# Nanobody design against a B12-binding domain

The target is a B12-binding domain-containing protein from Thermoplasmata.

Target sequence: MSDPRLDALMSEFESGRVPLLQFIRSAKDILDSMDEGLEIIGKAYVGSFGNHTEGRDLMSCLLRISGFETVVADRHVSVETMIKSCAEDPTIDVLCLSVQTTYDCPSLYDLEELLEEAGIRDRLIVNVGGAAINEFLAEKMGSDVFSRSAVESTRLIKEKVLERKGL

Starting nanobody, numbered sequentially: QVQLVQSGGGLVQAGGSLRLSCAASVRTFSDLILGWYRQAPGKQRELVADISVDGSTSYADSGKGRFTISRDNAKNTVYLQMNRLKPEDTAVYYCHAMDPWFGGLEAWGQGTQVTVSS

Predicted complex (target, then binder):
């Protein structure tokens, strides 16, 4: 199912006609105002590192528009705590992490190992993105997708979730 | 692509002040996350201060209470006001910009030397 307001907003955002903070606010307002909501295809845990939450909030909005229920980590939550939260909720299909500065990258060098040690790596579609992440780092950290576009990353995440679920 | 041009460094006696400026060549300056980093000889580059798209600021402990980051979106410029400078503040200072909409779009200024004499 789609919502004409979200379709229009996405079109304006992709064309560059809506600034980032306005897109986030407008998307949240539309999503929060929907009586029955969008059809839910999965659940995503969305987090960020460092002092900047813009990437976390953008990805949360894009995932919600794409049919995901989201759990959004508070600022400064550790990777270990995020992994624990994903382990405690087996309905989580996606771990989506945003890193905006290269100085926050060391928190994630061991991400895939930590997910394996927690026994949840195989359950999750992992996305590590943000301004500090290139294709090499994404692969090193165990990301299942890579794109320099948040919109494209969300599309790839959705595709992998649908494939896994036979939809 | 974002290009960043810095100014405002130099030599100052301990206790003095300097203001660093960094001008961006970009249409979407208001959507950028901006920061200042520094690198002393033989050390890793470290965060000094940053300012989010919404104007929220954060400071490393080494400059907290002495340094102030600010932005002027009308002039596409980010500033670092450094007061009560100490010899340990001696470093090359770099401005930093990133666009949270386009992953991997990160830019650094050319660097400016700040030297604090005792």

All structures and binding outcomes here were computed, and none was measured.

## The H52 region and the CDR3 glycines

Round 1 tested I33T, and the resulting complex was predicted to be looser than with the starting baseline. In CDR1, I33 had rested against target H52 and E54, whereas the variant could not be placed reliably. Threonine is smaller and more polar, so it may have covered this patch less well.

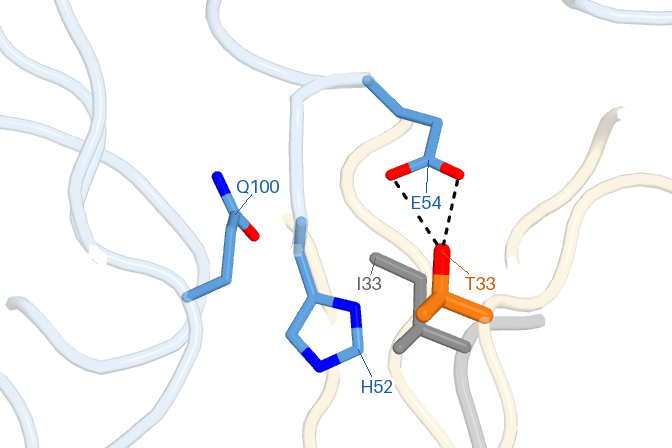
I33T beside target H52, E54 and Q100, with the old side chain gray, the new one orange and target residues blue. Throughout, dashed lines are the polar contacts of just the one model drawn; a bond that most other predictions lack is treated as absent in the text.

After G103A in round 2, the modelled interface was about as stable as before. This CDR3 glycine had formed a backbone hydrogen bond with target R148, while alanine leaned on target F146 instead. One contact may have offset the other, and the baseline kept glycine.

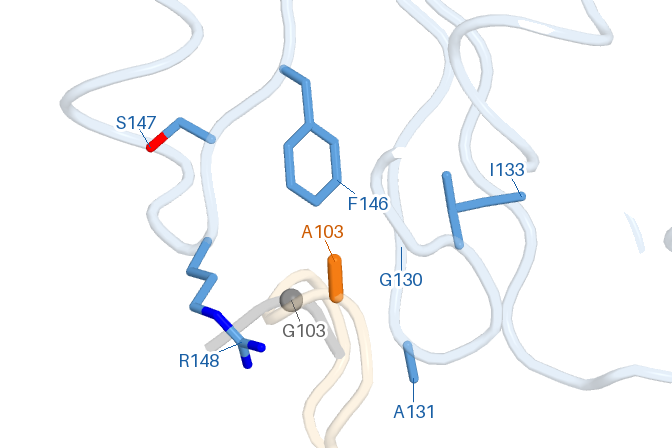
G103A near target F146, S147 and R148.

Carrying D50T and G104L, the round 3 complex was predicted to be less stable than the baseline. D50 in CDR2 had hydrogen-bonded to target H52, and G104 in CDR3 had made backbone bonds with target G130 and A131. No dependable binding geometry emerged. Losing the carboxylate or crowding the backbone could each explain the decline.

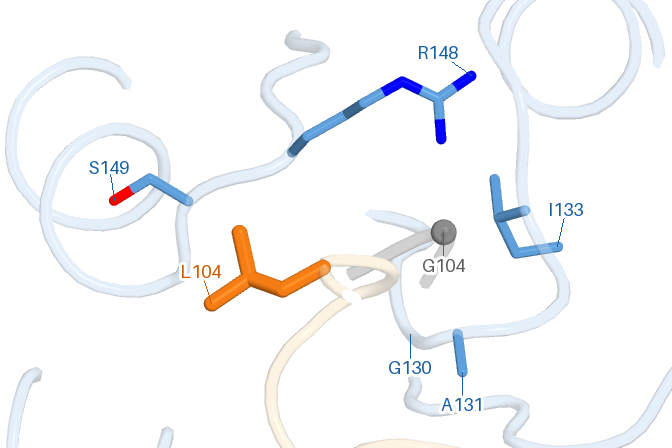
G104L overlaid on the earlier pose, near target G130, A131 and R148.

## The surface around N51, E54 and Q100

Round 4 combined S58N and M98S, and the complex was predicted to be tighter, making it the new baseline. In CDR2, S58 had hydrogen-bonded to target N51, which asparagine only grazed. In CDR3, M98 had lain against target H52, Q100, T101 and A131, while serine just brushed Q100 and A131. Binder E106 gained contact with target T101 and a bond to the T102 backbone. Removing the long methionine may have let the loop settle differently, though this round alone could not assign credit.

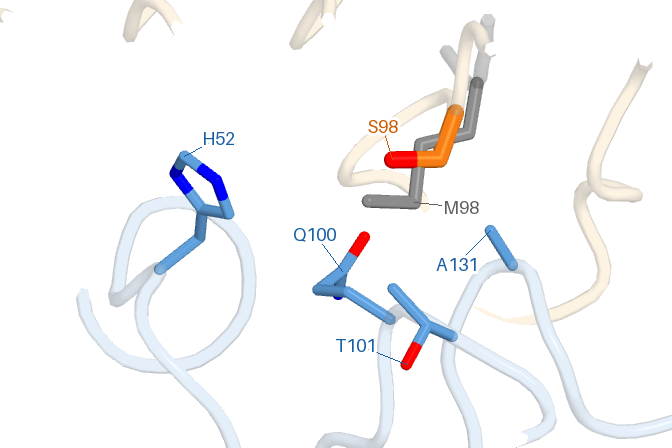
M98S among target H52, Q100, T101 and A131.

With the reversion N58S in round 5, the interface was predicted to be as stable as before. Either residue made only faint contact with target N51. This pointed to M98S as the source of the previous gain, although N58 stayed in the baseline.

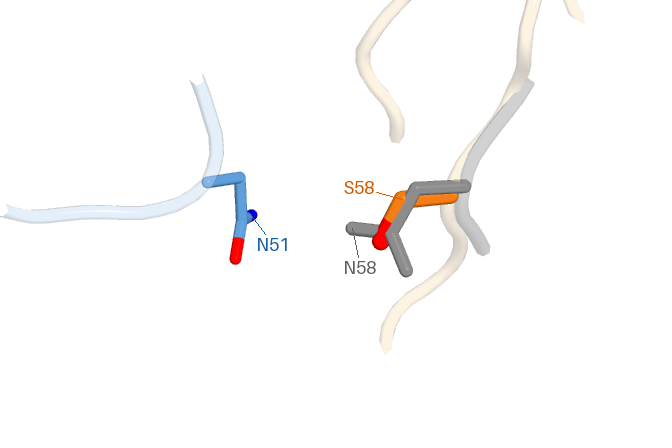
N58S next to target N51.

Carrying I33R and V53I, the round 6 complex appeared far less stable in the model. I33 had contacted target H52, E54 and Q100, while V53 in CDR2 had touched target L21 and E54 and bonded to E54 through its backbone. The variant's placement was uncertain. Both substitutions added bulk, and arginine added charge, but their effects could not be separated.

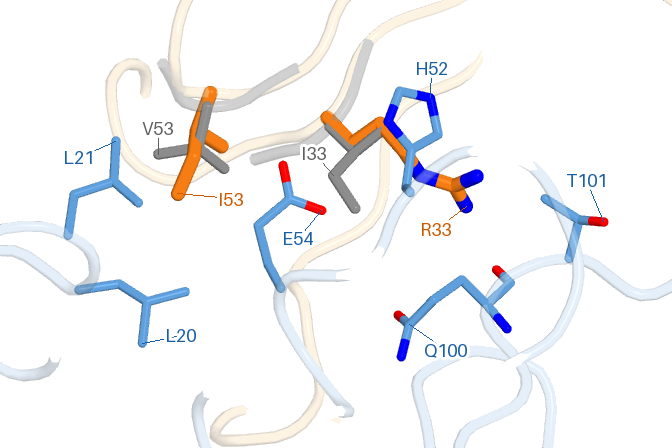
I33R and V53I near target L21, H52, E54 and Q100.

## CDR3 and the F13 patch

In round 7, the complex bearing F102L was predicted to be tighter and became the baseline. The CDR3 phenylalanine had only skimmed target G130 and R148, whereas leucine settled against target F13. Binder E106 lost its contact with target T101. Leucine probably fitted this hydrophobic spot more easily than a rigid ring did.

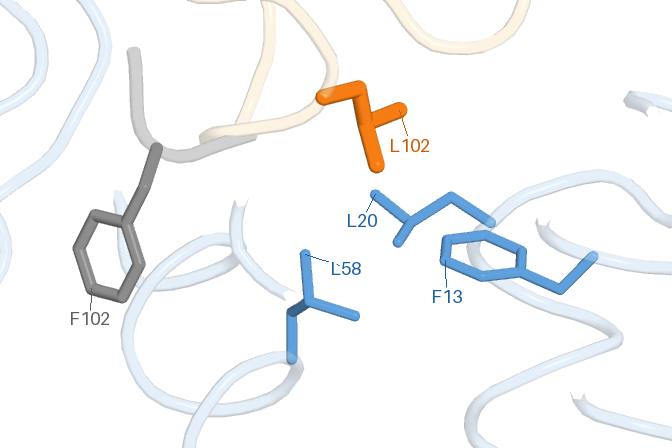
F102L near target F13, L20 and L58, with the old binder overlaid on the new pose.

After S98T and L102A in round 8, the modelled interface was less stable. Threonine pressed on target A131, which serine had only brushed. Alanine no longer reached target F13 and lay loosely by target G130, A131 and R148. Losing the hydrophobic contact was a plausible cause, but the added methyl at binder position 98 might also have contributed.

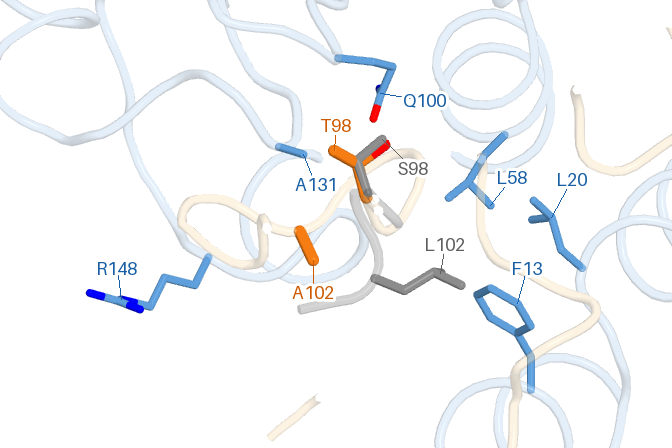
S98T and L102A with target F13, Q100, A131 and R148.

## CDR1 at P19 and L20

Carrying D31I, the round 9 complex was predicted to be far less stable than the baseline. D31 had nestled against target P19 and L20 and hydrogen-bonded to the L20 backbone. Isoleucine, whose side chain cannot make that bond, held no lasting contact. New bonds from binder S98 and D99 to target Q100, and contact between binder W101 and target S149, apparently did not compensate.

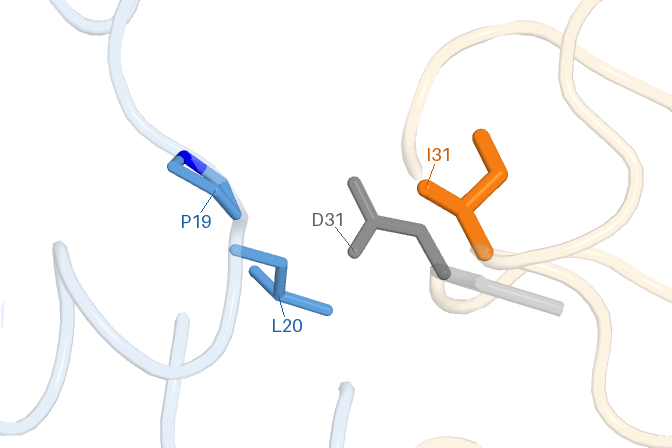
D31I beside target P19 and L20.

Round 10 tried D31N, and the complex was predicted to be looser than with the baseline. Asparagine kept the bond and contact with target L20 but lost P19, while binder W101 gained target L58. The milder decline suggested that the hydrogen bond mattered, and that charged aspartate accepted it better than a neutral amide did.

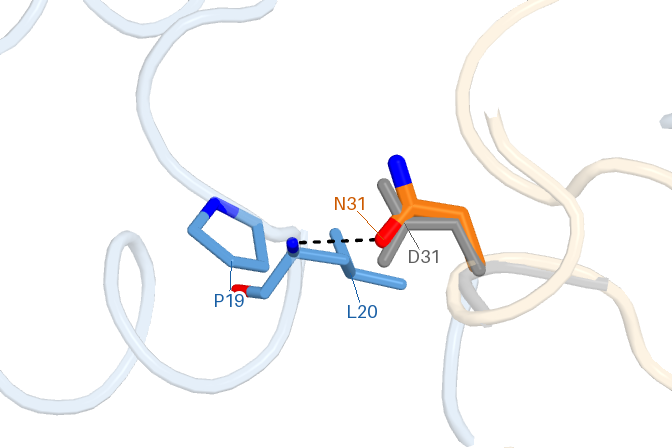
D31N beside target P19 and L20.

## CDR3 around Q100 and R148

After E106I in round 11, the interface was predicted to be more stable, and this design became the baseline. The CDR3 glutamate had hydrogen-bonded to target T102 and touched A131, whereas isoleucine merely grazed A131. Binder W108 also left target Y103. However, binder N58 gained a bond to target N51, and binder S98 and the D99 backbone bonded to target Q100. The benefit was probably indirect, arising from how the loops sat.

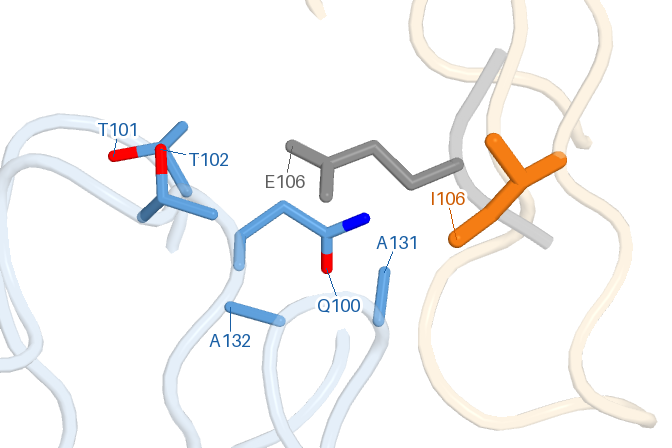
E106I near target Q100, T102 and A131.

Carrying P100V and G103L, the round 12 complex appeared far less stable in the model. Valine kept proline's contacts with target L20 and E54, but leucine lost glycine's backbone bond with target R148. Binder W101, lying between the substitutions, lost target G55, C96 and V128. Either substitution could have unseated it.

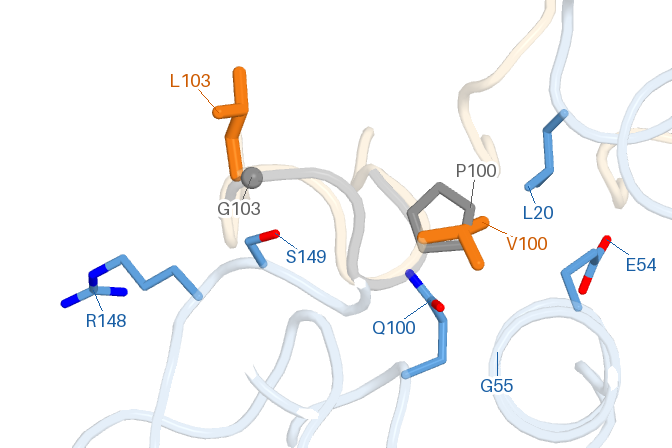
P100V and G103L near target L20, E54 and R148.

In round 13, the complex bearing P100T was predicted to be looser than with the baseline. Threonine still met target L20 and E54, yet binder W101 lost target G55. Proline's ring restricts the backbone, so it may have helped hold the neighbouring tryptophan in place.

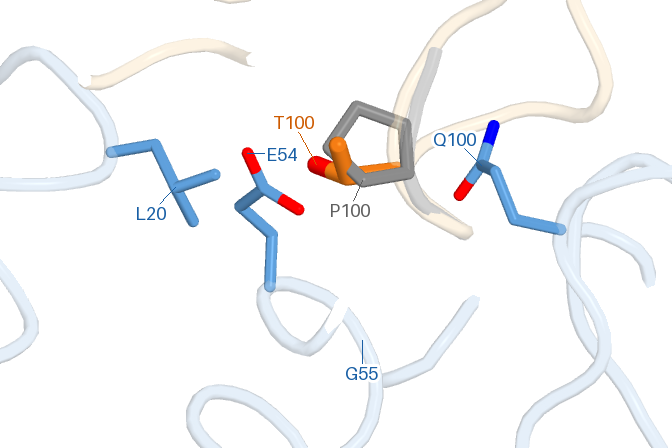
P100T with target L20, E54 and G55.

After P100W in round 14, the modelled interface was far less stable. The new tryptophan kept target E54 but lost L20, and binder W101 drew away from target strand residues C96, L97 and S98. A bulky ring probably compounded the loss of proline's rigidity.

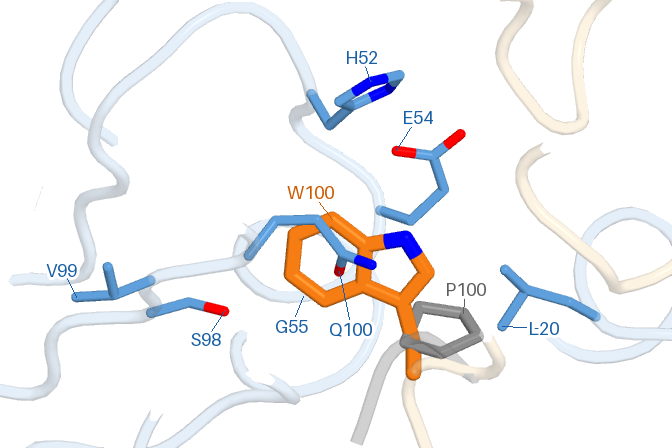
P100W near target L20, E54, G55 and S98.

Carrying G103S, the round 15 complex was predicted to be far less stable than the baseline. Serine kept the backbone bond with target R148, bonded to the target G130 backbone and contacted G130, F146 and R148. The binder shifted, however: its G104 gained backbone bonds with target G130 and A131, and its W101 traded target G55, M59 and C96 for F13. Since alanine had been tolerated on an earlier baseline, serine's hydroxyl may have drawn the loop out of position.

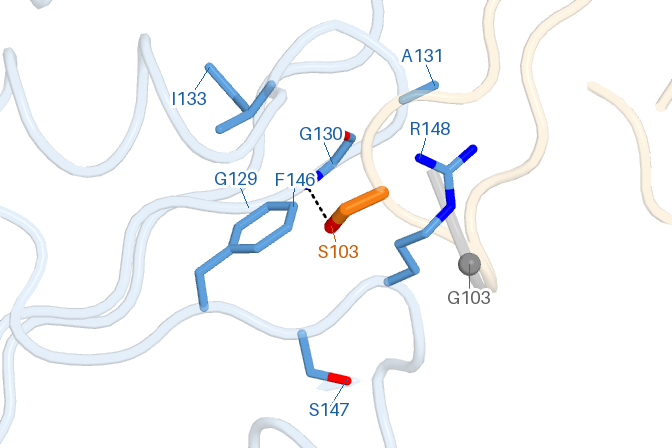
G103S near target G130, F146 and R148, with the old binder overlaid on the new pose.

## The whole interface

The best design came from round 11 and carried S58N, M98S, F102L and E106I. It was predicted to bind far better than the start, with a confidently modelled interface.

Final sequence: QVQLVQSGGGLVQAGGSLRLSCAASVRTFSDLILGWYRQAPGKQRELVADISVDGSTNYADSGKGRFTISRDNAKNTVYLQMNRLKPEDTAVYYCHASDPWLGGLIAWGQGTQVTVSS

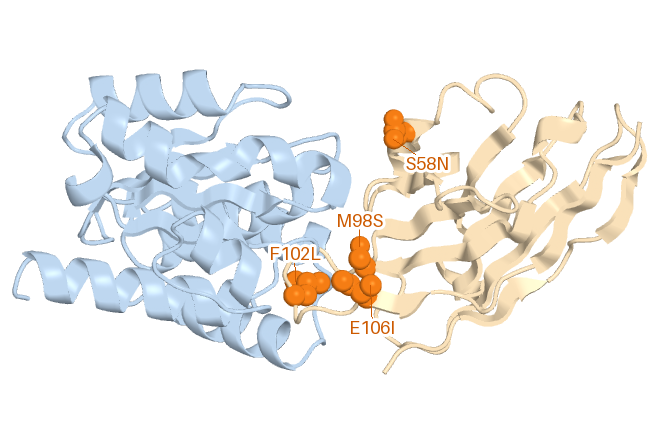
The final complex, with the target pale blue, the binder pale orange and the side chains that differ from the start as orange spheres.

The predictions favored a CDR3 that seated W101 among target G55, M59, C96 to S98, N127 to G130 and R148 to A150. This tryptophan was never substituted, but several declines coincided with its losing contacts there. Around it, the binder did best with rigid proline at 100, leucine at 102 against target F13, and glycines at 103 and 104 bonding to the target R148 backbone. Small serine at binder position 98 suited target Q100, and isoleucine was preferred to glutamate at 106.

Outside CDR3, the predictions favored binder D31 at the target L20 backbone and hydrophobic I33 over target H52 and E54. Binder D50 and S52 bonded to target H52, and binder V53 met L21 and E54, though none was tested alone. Binder position 58 accepted serine or asparagine.

The models argued against replacing binder D31, I33 or P100, and against serine at 103. Extra hydrogen bonds were no guarantee of better predicted binding when W101 was displaced.